Scientist: The target is a DinB family protein from Bacillus: MNKDTVIQHYEHSIEWAKSLMEVTDEEWRRAIADGKWSTAEIIAHFVPWDEFILKARLKEFWNDRPLPQAPDVHKMNQQSAERARKEKKSETIGRFIAVRTELLQEMKKIEPSRWNEPFFIGRTKLTLLRYFQGLIEHDIHI

The starting binder is: MSPFLSFFEFVAALVADNPDAFRLWQHFFALFYRQMVRSVEAGDGRFTREDLRRAEAFYQRAEAEHRRRQQ

Predicted complex (target, then binder):
């Protein structure tokens, strides 16, 4: 995986999110399985996590101080799901696109050499490529 | 290949080892596939029957790879 692949993934996810406007409201709100989130809740939960990366972490990865601590996962996810249940489909999709577009623009500004430069989250050593790969493959909420 | 199929192909490879992530991928792929079917049936020109055939073949390969990794 390289920077271009990560950028392309984020570009494609934005275009795919636009197509979700065609999903019926019933399918949008239906839980994907008993006790699981709906499509609405899944899409909505990316917004505060993308915002956290954009606003709290992206400019701090290579500083000599600890990266900002992630918010409480369960609380943040509960709040995003509650918001999604109260919003229109277009509002949830619009927020996803807006935040992810801004995140993508800032990711493109990071010098290519930095994408392989190590940093730490707690005791875990990462590169920017590994960090975003992890978000794509194994985010506990995807 | 359509940009959307490229997107799904890339993600399928990344999540092939993870049952929960792969199930989520299957859910979103099914939503996309239903949109393709509706497009073809409506004759709106966005997707063709060939696009449907390619998407189905890809899904079968992705599911077969996921099953292989679970063994």
């Amino acid at each position: 995986m390289n920077k271009d692949t990560v950028i392309q993934h984020y570009e494609h996810s934005i275009e795919w999110a636009k197509s979700l406007m065609e999903v019926t409201d019933e399918e949008w709100r239906r839980a994907i399985a008993d006790g699981k989130w709906s499509t609405a809740e899944i899409i909505a939960h990316f917004v505060p996590w993308d915002e956290f990366i954009l606003k709290a972490r992206l400019k701090e990865f290579w500083n000599d101080r600890p990266l900002p601590q992630a918010p409480d996962v369960h609380k943040m996810n509960q709040q995003s799901a509650e918001r999604a249940r109260k919003e229109k489909k277009s509002e949830t999709i619009g927020r996803f696109i807006a935040v992810r577009t801004e995140l993508l623009q800032e990711m493109k500004k990071i010098e290519p050499s930095r994408w392989n430069e190590p940093f730490f989250i707690g005791r875990t050593k990462l590169t920017l490529l590994r960090y975003f790969q992890g978000l794509i493959e194994h985010d506990i909420h995807i | 290949m359509s940009p959307f199929l490229s997107f799904f192909e890339f993600v399928a490879a990344l999540v092939a080892d993870n049952p929960d992530a792969f199930r989520l991928w299957q859910h979103f792929f099914a939503l996309f596939y239903r949109q393709m079917v509706r497009s073809v049936e409506a004759g709106d020109g966005r997707f063709t029957r060939e696009d449907l055939r390619r998407a189905e073949a890809f899904y079968q390969r992705a599911e077969a790879e996921h099953r292989r990794r679970q063994q």

All structures and binding outcomes discussed here are computed predictions, not measurements. What is the expected affinity change for the binder's Q60R mutant?

Colleague: None to speak of. Position 60 sits on the binder's third helix, where neither glutamine nor arginine keeps a lasting contact with the target. The starting design remains the current lead.

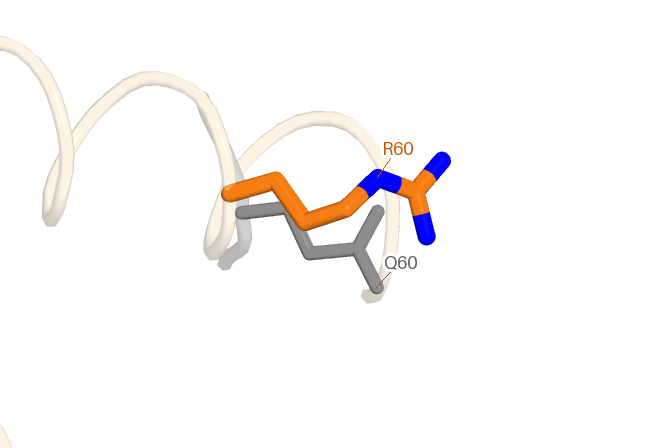
Close-up of Q60R, with the old side chain gray and the new one orange; target residues, blue in other close-ups, are too distant to be drawn. Here and below, any dashes link polar atoms that lie close in one sampled model; the text goes by what most predictions agree on, which may be fewer bonds.

Scientist: How would you characterize the effect of S6T with H27Y?

Colleague: Neutral: predicted binding is essentially unaltered. On the binder's first helix, threonine rests against target H12, which serine only grazes. On the second, tyrosine keeps histidine's contact with target I32 but hydrogen-bonds to target E27 instead of T39, possibly an even trade. Neither substitution is kept.

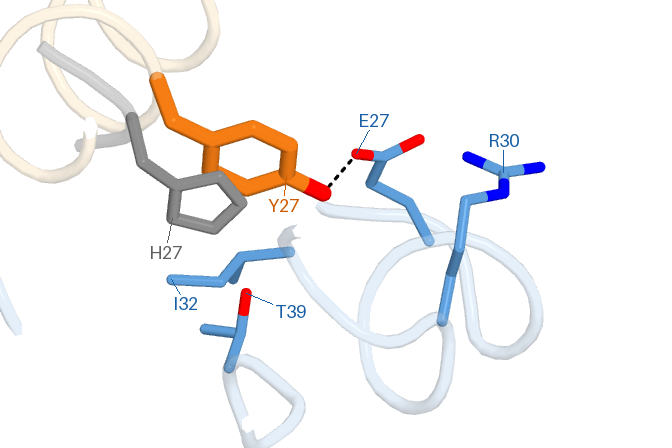
H27Y with target E27, R30, I32 and T39.

Scientist: What's the binding verdict on V11Q?

Colleague: Favorable: stronger predicted binding. Valine, on the first helix, hardly reaches target H9, whereas glutamine lies against it. The longer side chain probably helps by closing that gap, and its amide suits a polar histidine neighbor. This mutant becomes the current lead.

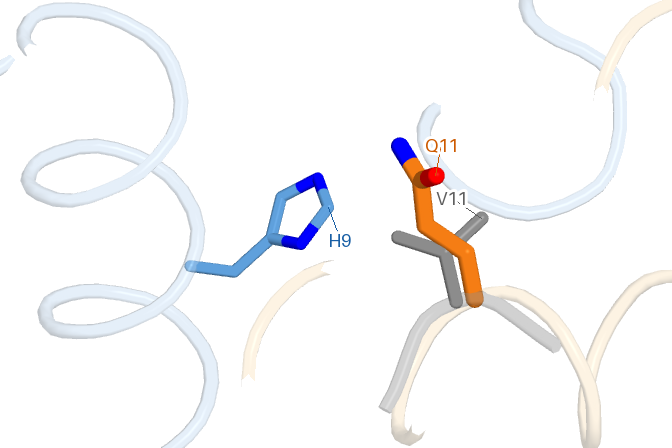
V11Q with target H9.

Scientist: Does L31I with R34K show enhanced affinity over the current lead?

Colleague: No, the predicted affinity is comparable. On the second helix, isoleucine only brushes target V23 and E27, where leucine sits snugly, while lysine preserves arginine's salt bridge to target E27. Binder Q11, L14 and V15 gain contact with target I140, which may offset the looser fit. The lead is unchanged.

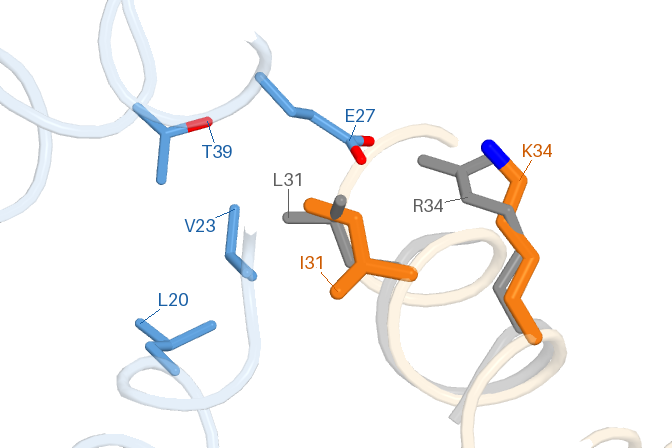
L31I and R34K with target L20, V23, E27 and T39.

Scientist: How does F28L change binding?

Colleague: It is predicted to erode binding. From the second helix, phenylalanine spans target W16, T39, I42 and I43, while the smaller leucine reaches only W16. In this design, new first-helix contacts with target H12 and I140 apparently fail to compensate, so the lead keeps F28.

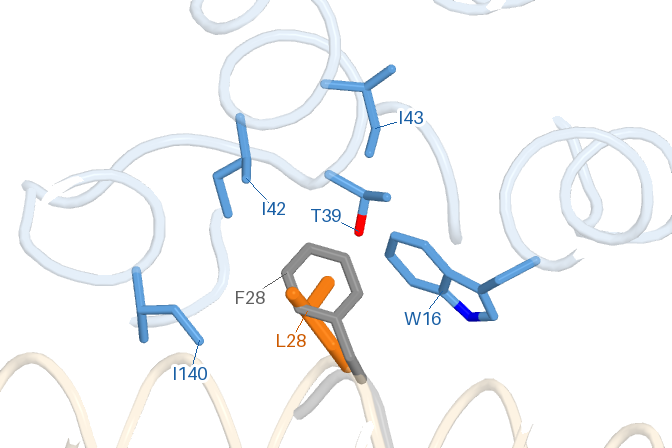
F28L with target W16, T39, I42, I43 and I140.

Scientist: Is the S6E mutant a stronger or weaker binder than the current lead?

Colleague: Neither, it is predicted to be about on par. Serine skims target H12, and glutamate does little more, skimming Q8 as well. Elsewhere, the first helix gains contact with target I140 while binder P3 loses target H12. The lead stays as it is.

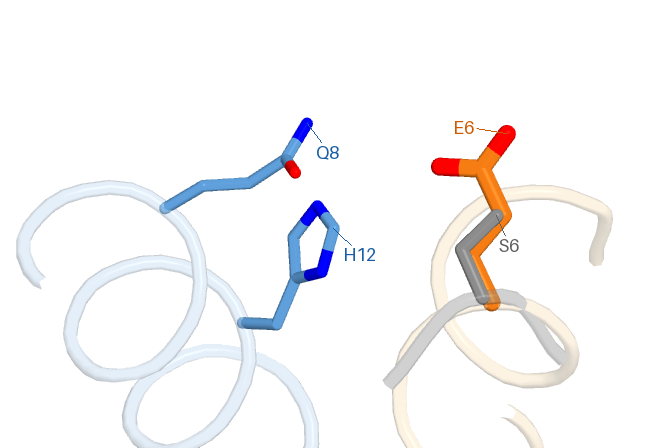
S6E with target Q8 and H12.

Scientist: What affinity change is expected for L14V with F28I?

Colleague: A large decrease. In the lead, L14 on the first helix meets target I136 and E137, and binder F28 covers the patch around target W16 and I42. Both replacements are smaller and branch near the backbone, which may cost reach and helix stability. The mutant cannot be placed reliably on the target, so its contacts are unknown, and it is dropped.

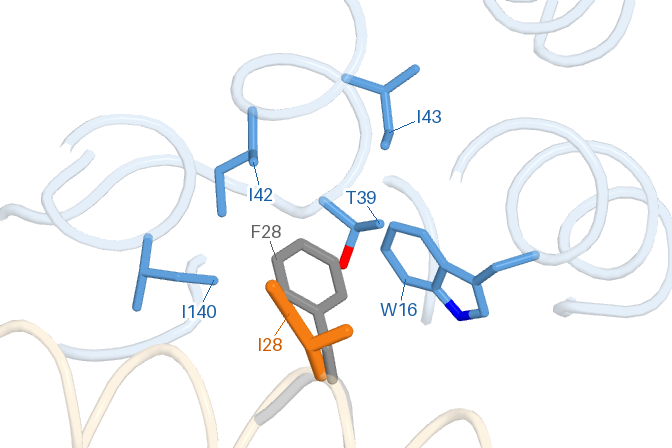
F28I with target W16, T39, I42, I43 and I140.

Scientist: Characterize the effect of F7L, L24Y and R46H together.

Colleague: Unfavorable: predicted binding suffers. In the lead, F7 on the first helix lies across target H9, H12, S13 and W16, L24 on the second touches target I42, and loop residue R46 forms a salt bridge with target E22. Shrinking the first, enlarging the second or removing most of the third's charge could each hurt. No dependable binding arrangement emerges to tell them apart, and none is kept.

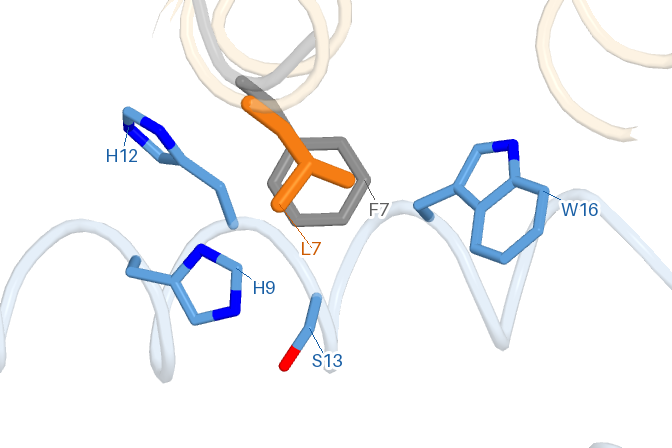
F7L with target H9, H12, S13 and W16.

Scientist: What's the verdict on D20A?

Colleague: Unfavorable: weaker predicted binding. The contacts don't explain it, since binder D20 has no persistent target partner and the mutant's placement is uncertain. Aspartate often stabilizes the beginning of a helix, and may do so for the second helix here. The lead retains it.

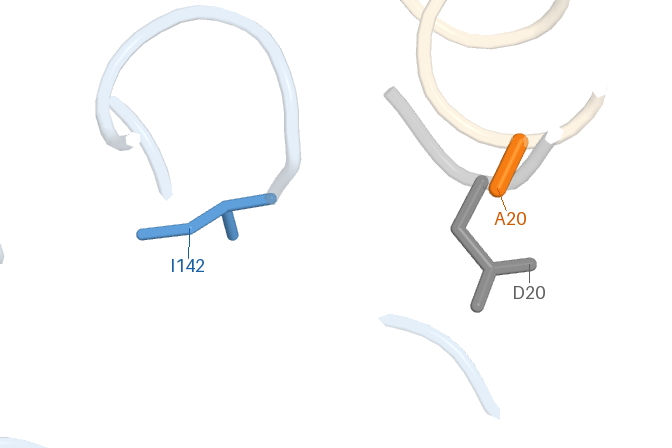
D20A with target I142.

Scientist: Does F4A with S6E show enhanced affinity over the current lead?

Colleague: Yes, predicted affinity is enhanced. On the first helix, alanine still touches target W16 but gives up E15, which binder P3 picks up, and glutamate now settles against target H12. Binder L14 moves from target I136 and E137 to I140, joined by binder V15. Since S6E alone is neutral, F4A probably matters, perhaps by letting the helix seat differently, though the two may cooperate. Both enter the lead.

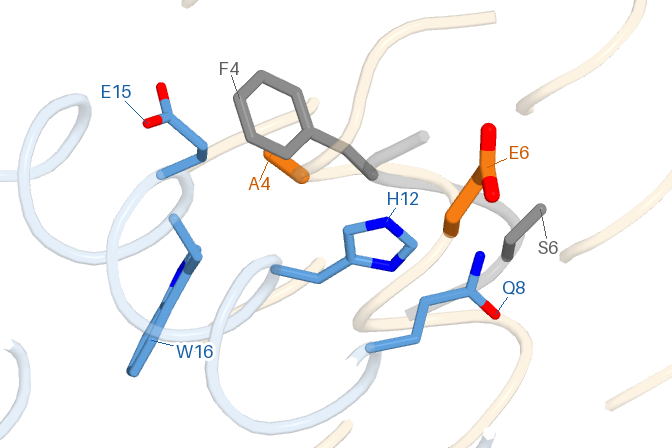
F4A and S6E with target Q8, H12, E15 and W16.

Scientist: Briefly, how do P3R, F10R and N18S together change binding?

Colleague: They sharply erode predicted binding. In the lead, P3 meets target H12 and E15, F10 covers target M1, T5 and H9, and loop residue N18 hydrogen-bonds to target H141. Two arginines may disrupt the first helix's packing, and serine may be too short for that bond. With no trustworthy model of this complex, the cause stays open, and all three are discarded.

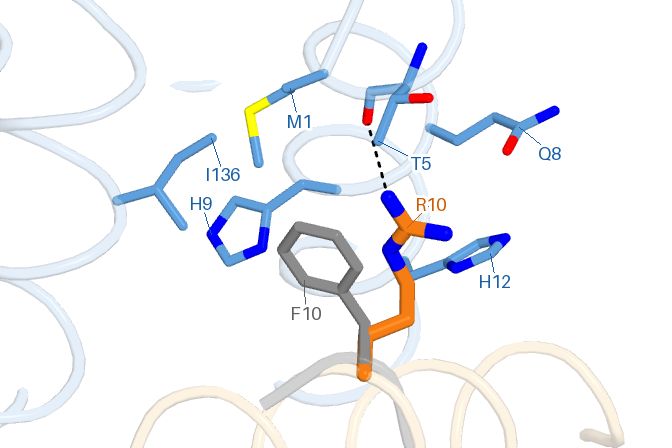
F10R with target M1, T5, Q8, H9, H12 and I136.

Scientist: Is the mutant with D20E, H27F and F28L stronger or weaker than the current lead?

Colleague: Far stronger, by prediction. Along the second helix, glutamate lightly touches target K36, phenylalanine adds target A31 to the I32 contact, and leucine keeps target W16 but loses T39 and I42. Binder L24 gains target I140 and binder L31 gains target L20 and V23, although some contacts go, including binder Q35's hydrogen bond to the target S19 backbone.

A nonpolar ring plausibly suits the target's A31 and I32 loop, but no single substitution can take the credit. F28L alone is unfavorable in an earlier lead, so its effect is either outweighed here or dependent on its neighbors. All three are carried forward.

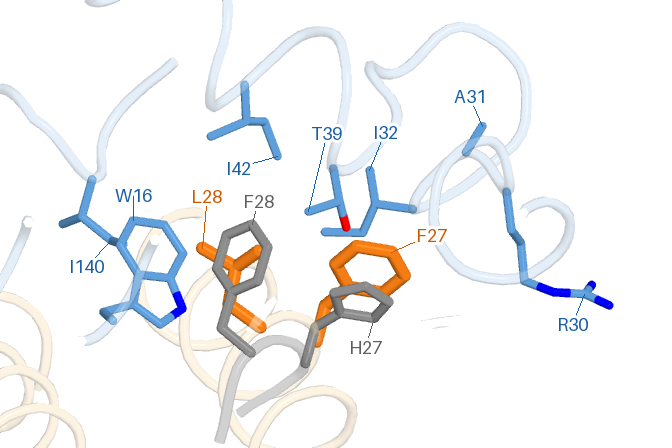
F28L and H27F with target W16, R30, A31, I32, T39, I42 and I140.

Scientist: What is the expected affinity change for F32L?

Colleague: Hardly any. Phenylalanine on the second helix leans on target S19, which leucine scarcely reaches. Meanwhile binder N18 gains target H141 and binder Q35 gains target E22. The ring's contact seems dispensable, but with no gain the lead keeps F32.

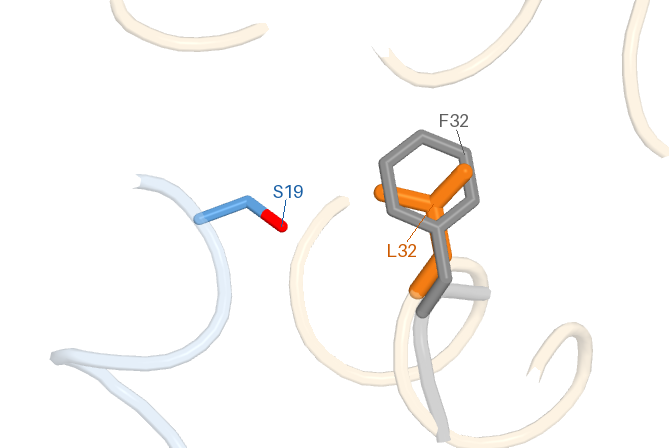
F32L with target S19.

Scientist: How would you characterize the effect of A12I?

Colleague: Favorable: predicted binding improves. Neither side chain at this first-helix position holds a contact with the target, so the effect is presumably indirect. Binder Q11 gains a hydrogen bond to the target I136 backbone, and binder L14 and L24 gain target M1 and I42 respectively, while some contacts with target I140 and H141 disappear. The extra bulk may adjust how the helices sit. This is the new lead.

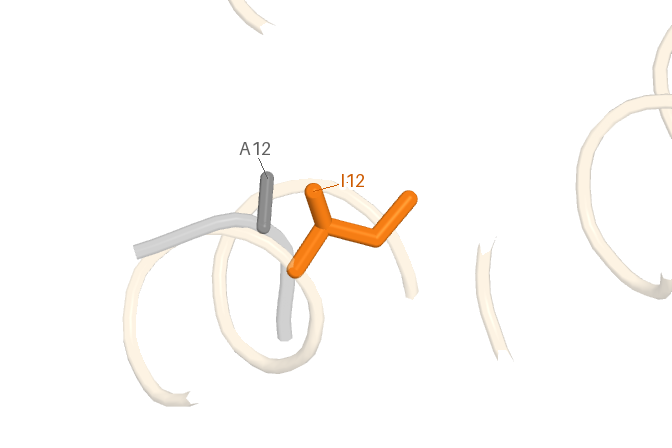
A12I, with no target residue near enough to be drawn.

Scientist: What's the binding verdict on Q11F?

Colleague: Unfavorable: much weaker predicted binding. Glutamine now hydrogen-bonds to both target H9 and the I136 backbone. Phenylalanine touches target H9 and I140 but cannot make those bonds, and binder W25 loses target W16 and F46. Nonpolar contact appears a poor replacement for the amide, so Q11 stays.

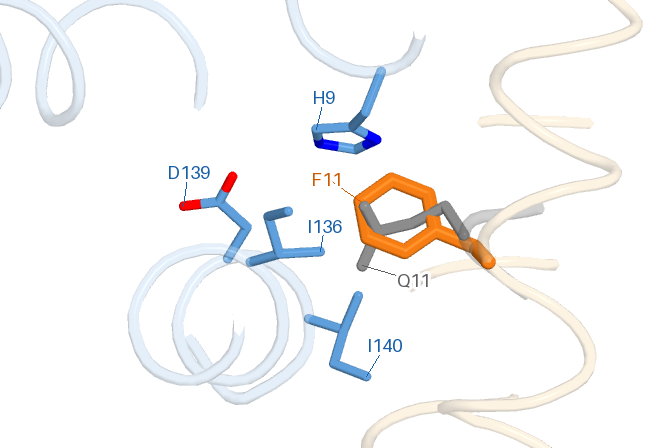
Q11F with target H9, I136, D139 and I140.

Scientist: Does the F7E mutant show enhanced affinity over the current lead?

Colleague: No, predicted affinity is greatly diminished. Glutamate keeps target H9 and H12, even hydrogen-bonding to H9, but loses S13 and W16. Binder Q11 also loses both its hydrogen bonds. The likely cost is the missing ring beside the tryptophan, perhaps compounded by competition for H9. The lead keeps F7.

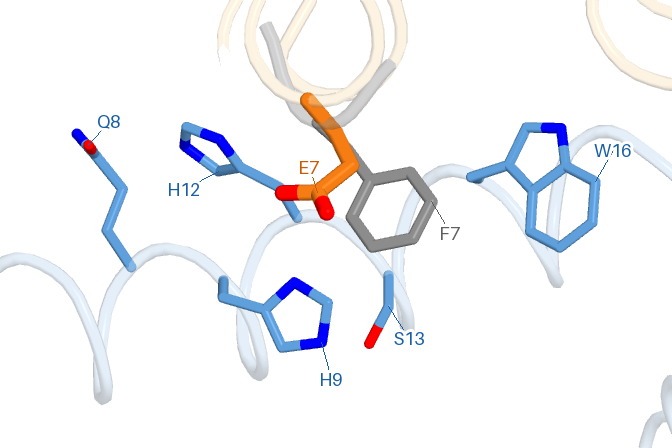
F7E with target Q8, H9, H12, S13 and W16.

Scientist: How does Q11M change binding?

Colleague: It severely erodes predicted binding. Methionine lies against target H9 and I140 without either of glutamine's hydrogen bonds, and binder L14 shifts from target M1 and E137 to I140. Because methionine is close to glutamine in size, this suggests that the polar tip matters as well as reach. The substitution is not kept.

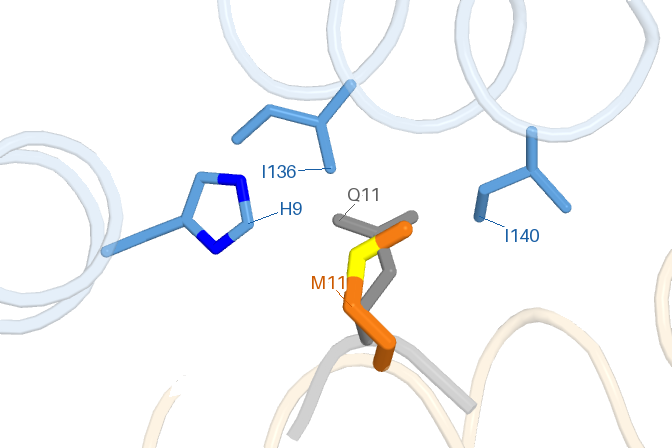
Q11M with target H9, I136 and I140.

Scientist: Is the mutant with F7L, F8Y and F27I stronger or weaker than the current lead?

Colleague: It is predicted to be far weaker. It removes the binder's rings at position 7, beside target H9 and W16, and at position 27, beside target A31 and I32. It also adds a hydroxyl to binder F8, which rests on target W16. Poorer packing is plausible, but the mutant's placement is unresolved and the effects cannot be separated. The lead is unchanged.

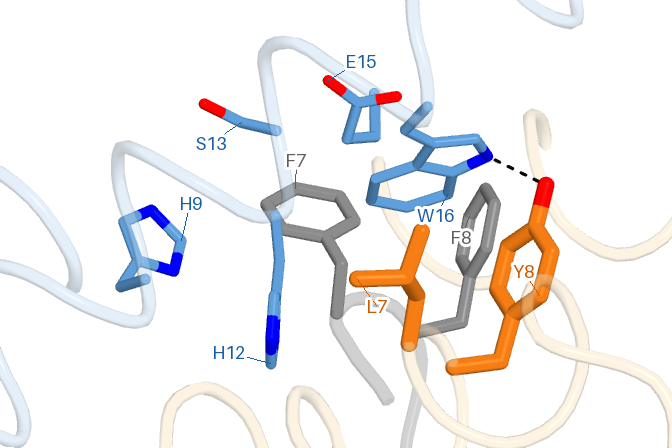
F7L and F8Y with target H9, H12, S13, E15 and W16.

Scientist: What affinity change is expected for F7Q?

Colleague: A large decrease. The mutant has no reliable bound arrangement, but a flexible, polar glutamine probably cannot reproduce the ring's broad contact with target H9, H12, S13 and W16. As glutamine is uncharged, charge alone is unlikely to explain F7E. The lead retains phenylalanine.

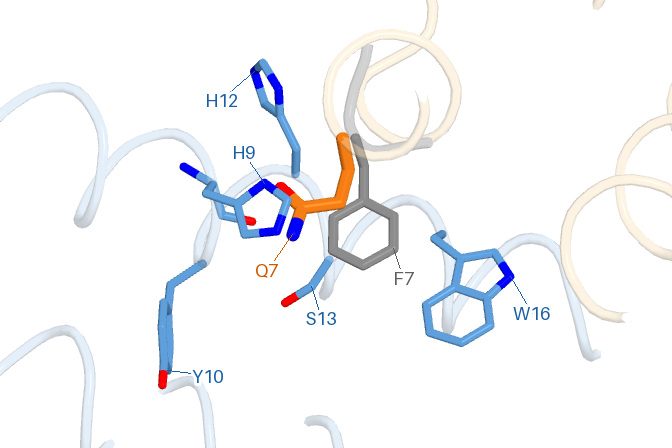
F7Q laid onto the earlier design's pose, with target H9, Y10, H12, S13 and W16.

Scientist: Which design comes out best overall?

Colleague: The lead carrying F4A, S6E, V11Q, A12I, D20E, H27F and F28L. It is predicted to bind far better than the start, with a confidently modeled interface.

Its sequence is: MSPALEFFEFQIALVADNPEAFRLWQFLFALFYRQMVRSVEAGDGRFTREDLRRAEAFYQRAEAEHRRRQQ

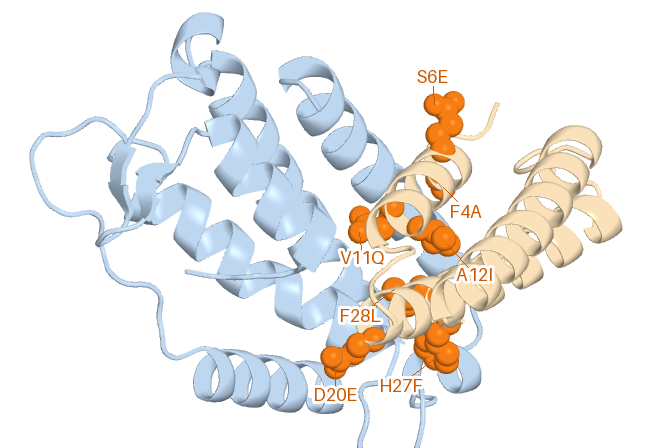
The whole final complex, with the target pale blue, the binder pale orange and side chains that differ from the start as orange spheres.

Scientist: What does this target want from a binder?

Colleague: On the first helix, the predictions most clearly favor phenylalanine at position 7, spanning target H9, H12, S13 and W16, and glutamine at 11, hydrogen-bonding to target H9 and the I136 backbone. Nonpolar binder F8, F10 and L14 extend the contact over target W16, T5 and M1, though none is varied alone. A small residue at 4, paired with glutamate at 6, is favored, as is isoleucine at 12, away from direct contact.

On the second helix, they favor a hydrophobic face: F27 against target A31 and I32, with binder L24, W25, L28 and L31 covering target W16, V23, T39, I42 and F46. Positive side chains at binder 34 and 38 pair with target E27, and lysine appears acceptable at 34. Leucine at 28 is supported only alongside binder E20 and F27.

The predictions argue against polar replacements for binder F7, nonpolar replacements for Q11 and alanine at 20. Combinations that remove the rings at 7 or 10, or put short, branched side chains at both 14 and 28, also fare poorly. Extra contact with target I140 is no guide by itself, since it accompanies better, worse and unchanged predictions.